Mutations in a minibinder against a Polyporales DUF427 domain-containing protein

Target sequence: MTVGINQHSAPDAVAFFWHNIMVKVSLSGTVLADSDDTITVEGNHYFPPDAVNAAALTPSTTHTTCPYKGVASYYNATLNGKTVVNDVAWYYPEPKEAANAIGGYVAFYKSKVDIDE

Starting binder, 74 residues: MSARERRLRAMAEYIRRRFGRLVEQVLAVFRYYAPRARTDPIAREEYREALRQAGKKYRSIMRSLRALIEEAAQ

Predicted complex (target, then binder):
Amino acid sequence: MTVGINQHSAPDAVAFFWHNIMVKVSLSGTVLADSDDTITVEGNHYFPPDAVNAAALTPSTTHTTCPYKGVASYYNATLNGKTVVNDVAWYYPEPKEAANAIGGYVAFYKSKVDIDE
Amino acid sequence: MSARERRLRAMAEYIRRRFGRLVEQVLAVFRYYAPRARTDPIAREEYREALRQAGKKYRSIMRSLRALIEEAAQ
Repeated sequence: MTVGINQHSAPDAVAFFWHNIMVKVSLSGTVLADSDDTITVEGNHYFPPDAVNAAALTPSTTHTTCPYKGVASYYNATLNGKTVVNDVAWYYPEPKEAANAIGGYVAFYKSKVDIDE
Repeated sequence: MSARERRLRAMAEYIRRRFGRLVEQVLAVFRYYAPRARTDPIAREEYREALRQAGKKYRSIMRSLRALIEEAAQ
């Protein structure tokens, strides 16, 4: 237990209990995703859908195909009603079997966003 | 049930849930990479990185477990 007890409440051990190592994605100060429950595949953090800021992402018409994961669908980043970055993120709505665990999970292009891990 | 007992139970349930997700993550990474990791050096290094990320989560969960033990000892 540390002396860094905060001032009006619980011991440090309890405060530390809920602290998780998070991966956070942001764009221009807006958080696009934030989770401690990502899966890393091919160097990309895949976020569970419930950790994604759906209000900031809108469907793109872009699709690509991975031989191991299947067909990727894409999102654009939409802030304040305006698309600000095309094809900022992708996901596999119907993954191939080897990638079933990331089905519907969302990954972001590192070159188009800020990722803090 | 007392407020303290409810809190300890919630803490324990949180830890159980996090370990369950960690196991699922490790299995997902294994299933994705196992077909290729023995013969493809790129896939092997990507697999190692995915396991390092799981290791970070393991250490975080272990810190939470220590905090639960300390809380229960009070």

The binder meets the target with two helices. At one end of the site, target F17, W18, N20 and I21 form a helical, mostly hydrophobic patch. An acidic loop carrying D36 and D37 leads through T38 into the strand I39–V41. Beyond it, target V41, E42, Y68, K69, A98 and A99 surround binder Y32.

All structures here, and all changes in binding, are computed estimates rather than measurements. Each variant is made from, and compared with, the best design so far, called the parent sequence.

1. The I15→Y, Q53→T, K57→Y, E70→N variant is predicted to bind the target far worse. In the parent, binder I15 rests on target F17, Q53 lies against T40, K57 hydrogen bonds to the backbone of D36 and T38, and E70 grazes A13. Removing a lysine from the acidic loop is a plausible cost, but the variant cannot be placed reliably and the four effects cannot be separated.

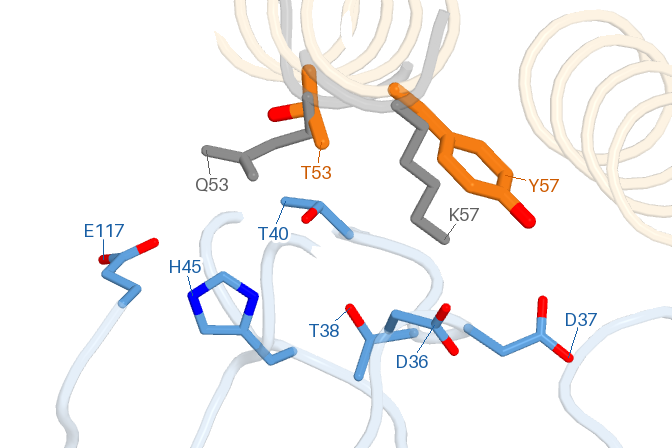
K57→Y and Q53→T overlaid on the parent pose near target D36, D37, T38 and T40, with old side chains gray, new ones orange and target residues blue. Dashes in these pictures mark polar contacts in a single prediction; the discussion ignores those that don't recur across predictions.

2. As far as predicted binding goes, K56→R is detrimental. Binder K56, on helix 2, only brushes target I21. Arginine keeps the charge on a broader, flatter head group, yet the binder's placement becomes uncertain. So slight a contact does not explain the loss.

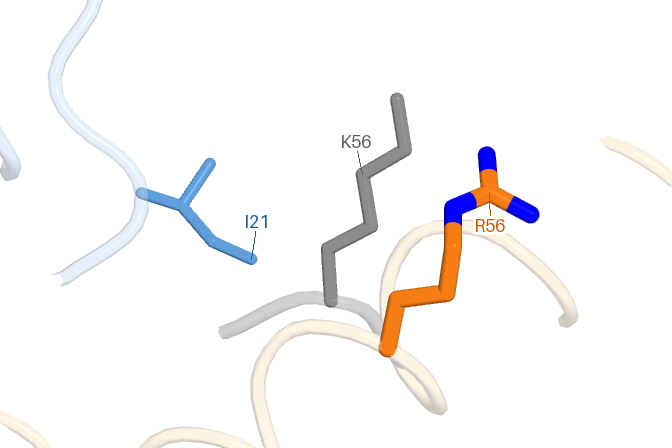
K56→R beside target I21.

3. Per the model, binding after R36→H, K56→H, K57→M and A67→I moves sharply downward. Binder R36 had leaned on target Y68, K57 had bonded to the acidic loop, and A67 had sat against A13 and F17. No dependable pose remains. Giving up three positive side chains may suit this acidic site poorly, though crowding at position 67 is also possible.

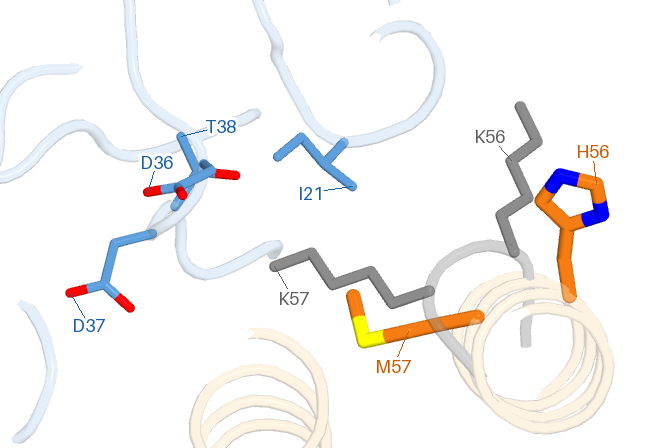
K57→M and K56→H with target I21, D36, D37 and T38.

4. The R18→T, A28→L, K57→N, R63→D variant is expected to bind far worse. In the parent, binder R18 forms a salt bridge with target D36 and a hydrogen bond with N20, while A28 and R63 make only glancing contacts. The variant has no settled position. Both R18 and K57 become short and neutral, which could release the acidic loop from both helices at once.

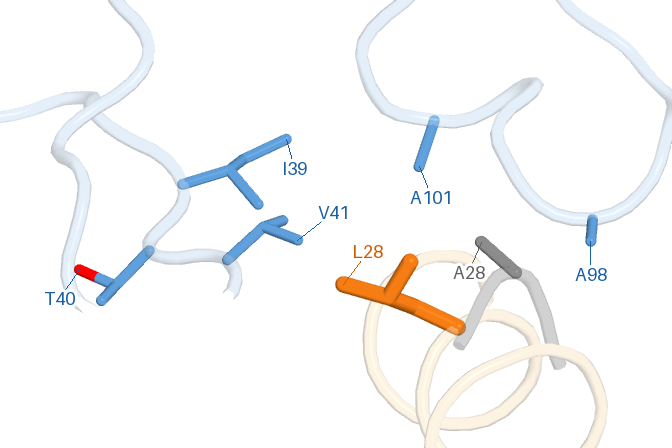
A28→L among target I39, V41, A98 and A101.

5. For modelled binding, the combination R7→P, Y14→H, R21→M and A67→L is strongly detrimental. Binder Y14 had covered target F17 and W18 and hydrogen bonded to N20, and R21 had paired with D37, which methionine cannot do. Binder R7 has no lasting target contact, but proline there could disturb helix 1. Without a trustworthy complex, any of these may be responsible.

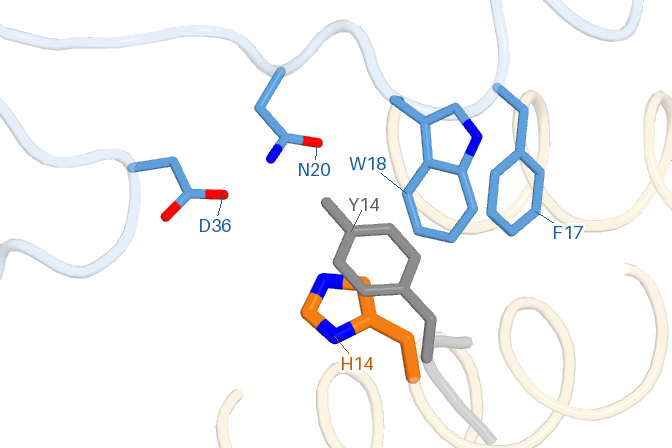
Y14→H superimposed on the parent pose, with target F17, W18, N20 and D36.

6. After Y33→H, computed binding falls far below that of the parent sequence. Binder Y33, on helix 1, hydrogen bonds to the backbone of target E42. Histidine can also hydrogen bond but is shorter, and may not reach from where this parent sits. The variant's pose is too uncertain to check that.

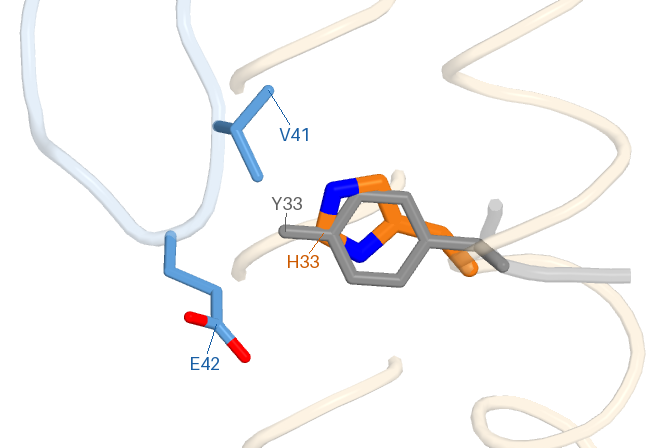
Y33→H next to target V41 and E42.

7. The E46→R variant is predicted to bind worse. Binder E46, on helix 2, lies against target E42, so two negative charges sit close together. Reversing one would ordinarily relieve the repulsion, but no well-defined complex emerges, and the contacts leave the result unexplained.

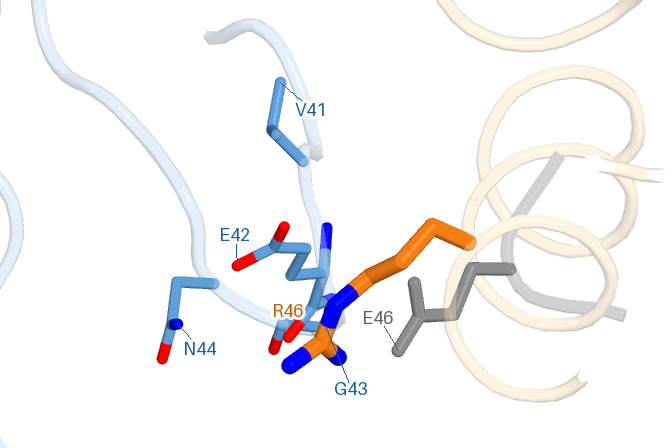
E46→R laid over the parent pose, near target V41, E42, G43 and N44.

8. Taken together, Q25→E, E46→I, R63→Y and E70→N are highly detrimental to predicted binding. Binder Q25, R63 and E70 only skim the target, and E46→I removes the like charge beside target E42. One possible cost is the new carboxylate at position 25, near target T38 and the acidic loop, but there is no reliable geometry to confirm it.

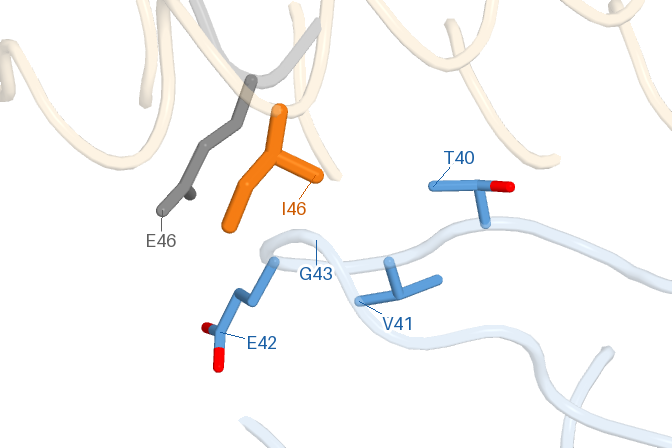
E46→I on the parent pose, with target T40, V41, E42 and G43.

9. With Y33→R, Q53→R, K57→N and S64→Q, modelled binding drops steeply. Binder Y33, K57 and S64 had all hydrogen bonded to target backbone, at E42, the acidic loop and F17 respectively, and Q53 had rested on T40. Such bonds depend on side-chain length and direction, so changing them together may be why the binder finds no clear seat.

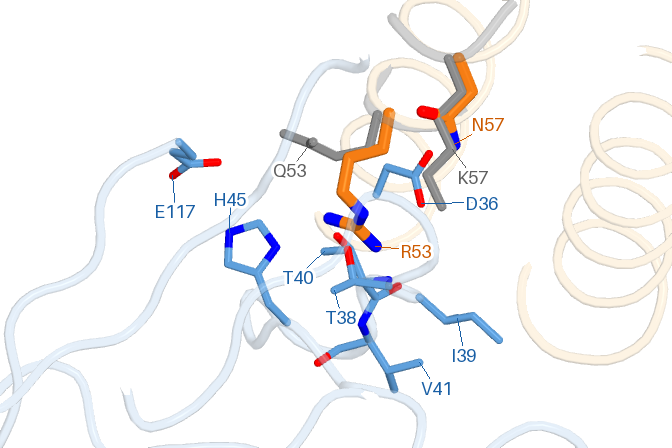
K57→N and Q53→R overlaid on the parent pose along target D36, T38, I39 and T40.

10. The S60→Y variant is predicted to bind better. On helix 2, the serine touched only target I21, whereas tyrosine lies across both N20 and I21, and its ring probably buries more of this patch. The binder also shifts. Its M11 and Y14 leave target F17, M11 meets V14, R18 gains a salt bridge to D37, and Q25 bonds to the D37 backbone. This variant becomes the parent sequence.

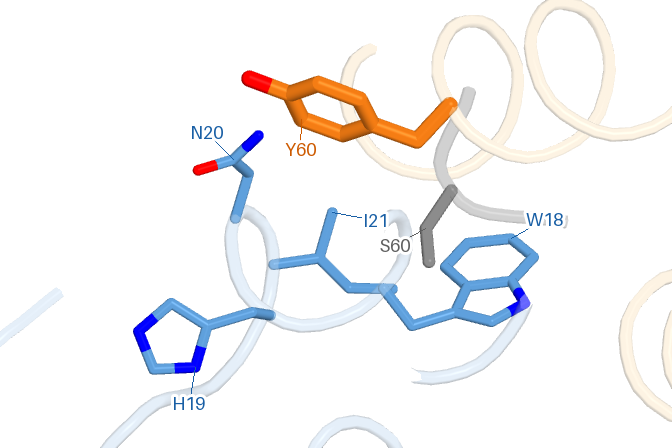
S60→Y with target W18, H19, N20 and I21.

11. As far as computed binding goes, Y32→W is severely detrimental. Binder Y32, on helix 1, nestles among target V41, E42, Y68, K69, A98 and A99 and hydrogen bonds to E42. Tryptophan is bulkier and lacks the hydroxyl, and the variant has no convincing pose. The pocket seems to select for tyrosine's size, its polar tip, or both.

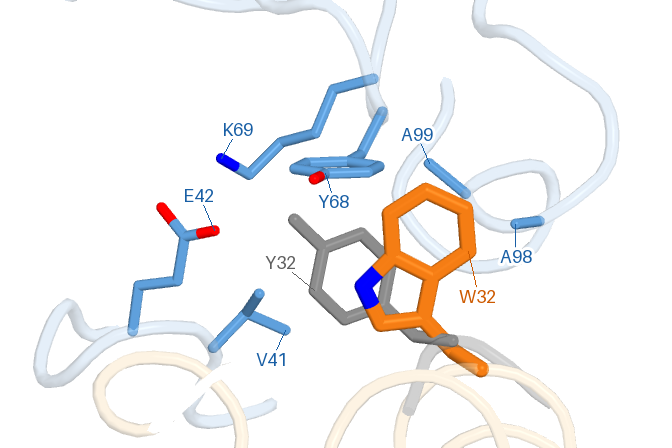
Y32→W placed on the parent pose among target V41, E42, Y68, K69, A98 and A99.

12. Per the model, R31→N, Y32→E, R36→I and S64→G send binding far downward. Binder R31 and S64 were marginal contacts, and R36 lay on target Y68. Glutamate at 32 removes the ring from its pocket and would bring a negative charge toward target E42, while glycine may loosen helix 2. The complex is poorly defined, and neither effect is isolated.

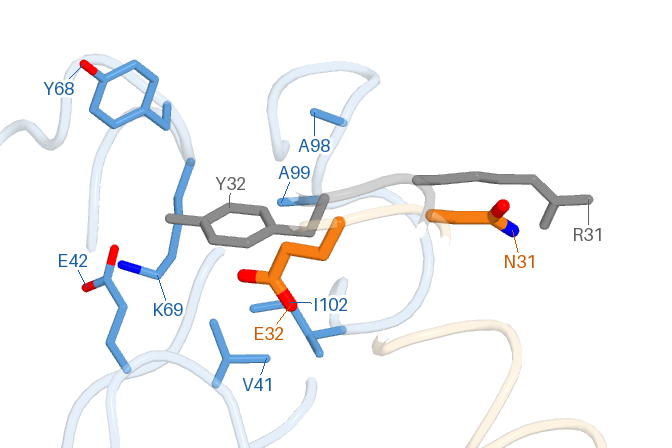
Y32→E and R31→N superimposed on the parent pose, with target E42, Y68, K69 and A98.

13. The A28→V variant is expected to bind far worse. Binder A28, on helix 1, hardly reaches target A101, so contacts alone do not explain why a clear pose is lost. Valine branches right beside the backbone, which may crowd this spot or weaken the helix while adding little reach.

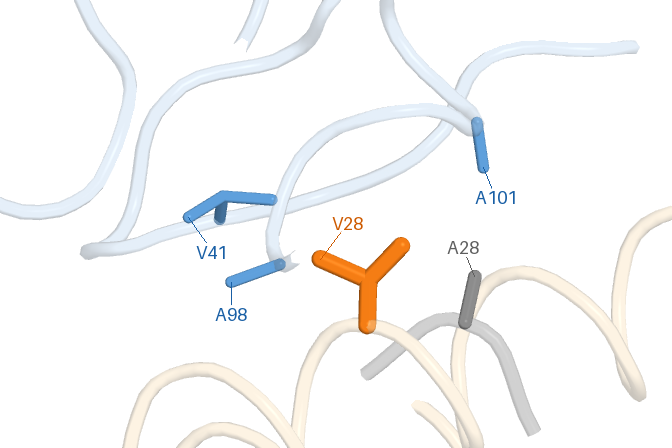
A28→V near target V41, A98 and A101.

14. For predicted binding, Y33→R is strongly detrimental. Binder Y33 still bonds to the backbone of target E42 in this parent. Arginine might in principle pair with that glutamate, but no reliable arrangement appears. A long, charged chain may be a poor substitute for a ring so near target V41.

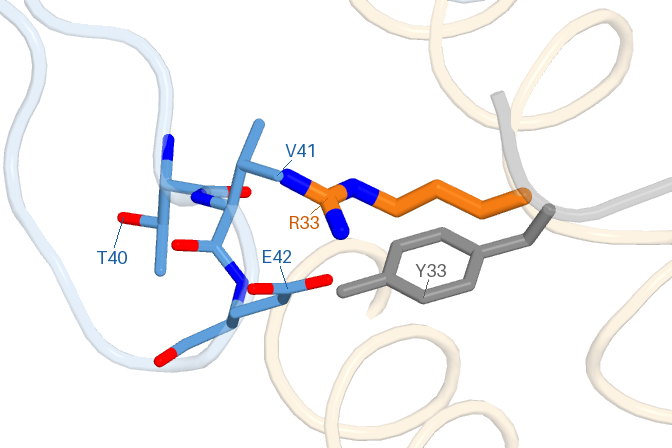
Y33→R laid over the parent pose, beside target T40, V41 and E42.

15. After Y33→H, now alongside Y60, modelled binding moves upward. Histidine keeps the bond to the backbone of target E42 and adds contact with V41. Binder A50 meets target T40 and Y60 reaches F17, although Y14 loses a hydrogen bond to D36 and R18 its salt bridge to D37. The same mutation was very costly in variant 6, and the two differ only by S60→Y, so the shifted pose presumably suits the smaller ring. H33 joins Y60 in the parent sequence.

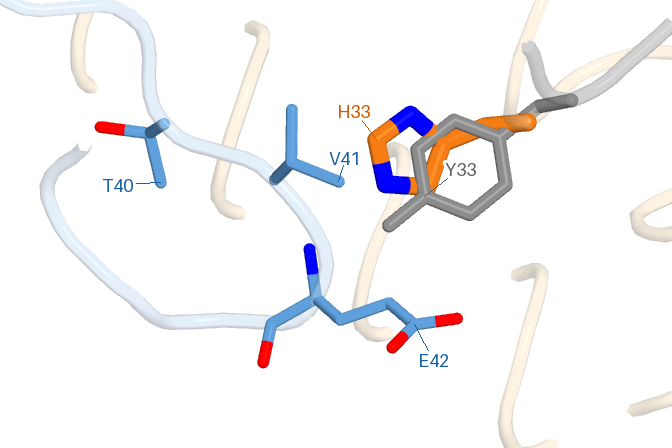
Y33→H with target T40, V41 and E42.

16. The Y14→V, H33→Y, K57→S, Y60→L variant is predicted to bind far worse. Binder Y14 had covered target A10, P11, V14 and W18, Y60 had covered F17, N20 and I21, and K57 had bonded to the T38 backbone. Tyrosine at 33 was workable in variant 10, so the lack of a clear pose more likely reflects shrinking the other three side chains.

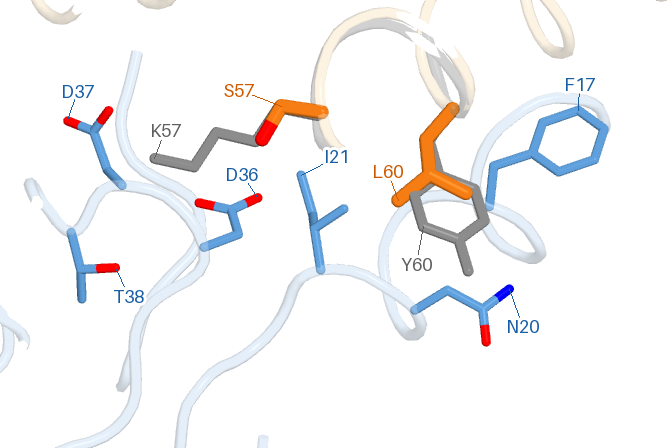
Y60→L and K57→S on the parent pose, near target F17, N20, I21 and T38.

17. As far as predicted binding goes, the combination A28→M, E46→Q, K56→R and S64→M is beneficial. Where alanine scarcely touched, binder M28 extends to target V41, A99, A101 and I102, a nonpolar surface suited to a flexible, unbranched chain. Binder Q46 stays against target E42 without the like charge, R56 bonds to the backbone of N20, and M64 rests on V14, where serine had touched both V14 and F17.

The pose shifts again. Binder R18 regains its salt bridge to target D37 and R31 settles on A98, while Y14 leaves V14 and Q25 loses its bonds to D37. No single mutation can take the credit, and K56→R alone was unfavorable in the starting design. All four are carried forward.

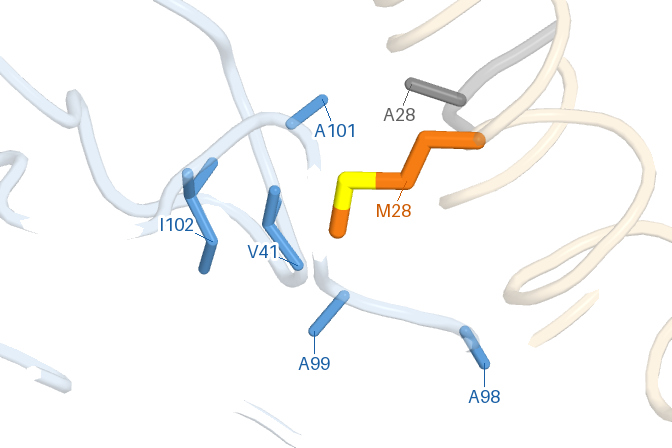
A28→M among target V41, A98, A99, A101 and I102.

18. Following R31→Q, Q46→L, E49→L and Y60→N, computed binding moves sharply downward. In the parent, binder Y60 spans target V14, F17, W18 and I21, while R31, Q46 and E49 contact A98, E42 and T40 respectively. A small, polar asparagine probably cannot replace that ring, and both leucines would face polar residues. With no dependable pose, these costs cannot be ranked.

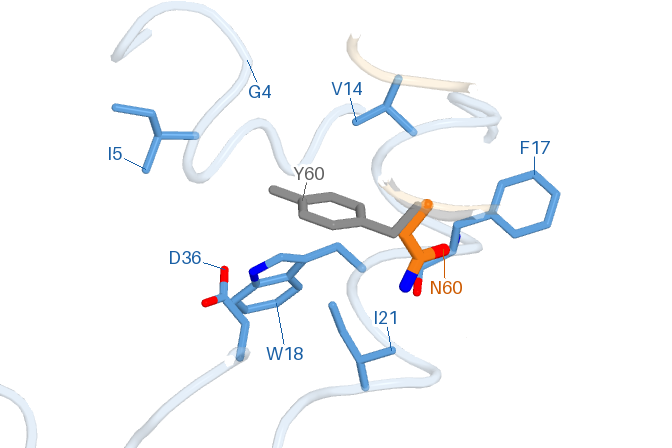
Y60→N overlaid on the parent pose, with target V14, F17, W18 and I21.

The best design is variant 17, which carries A28→M, Y33→H, E46→Q, K56→R, S60→Y and S64→M. Its interface is modelled with confidence, and it is predicted to bind far better than the starting binder.

Final binder: MSARERRLRAMAEYIRRRFGRLVEQVLMVFRYHAPRARTDPIAREQYREALRQAGRKYRYIMRMLRALIEEAAQ

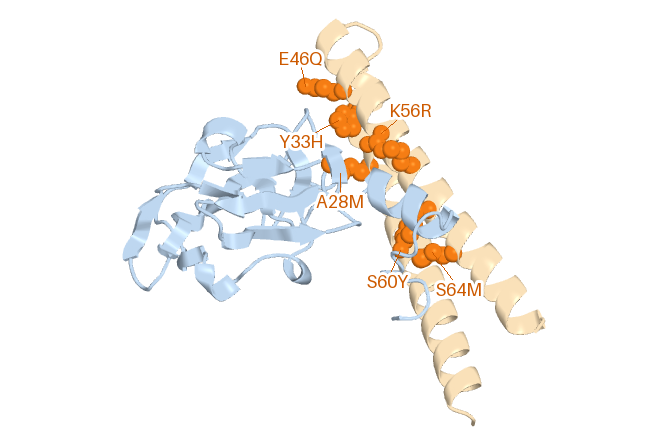
The final complex, with the target pale blue, the binder pale orange and side chains that differ from the start as orange spheres.

The predictions favor a binder with a tyrosine anchoring each end of the site: Y32 in the pocket by target Y68, hydrogen bonding to E42 and K69, and Y60 across target V14, F17, W18 and I21. Between them, they favor long, positive side chains at binder 18, 21 and 57 to pair with the acidic loop, and a glutamine at 53 to hydrogen bond with target T38 and T40. Histidine at binder 33, against target V41, is favored only with Y60 present. Methionines at 28 and 64, a neutral amide at 46 and arginine at 56 are supported as a group.

The predictions disfavor tryptophan at binder 32, valine at 28, and arginine at 33 or 46. Every variant that replaces K57 or Y60 also fares far worse, though always in company with other mutations. These preferences depend on context, so a mutation that is costly in one pose may be worth retesting once the binder has shifted.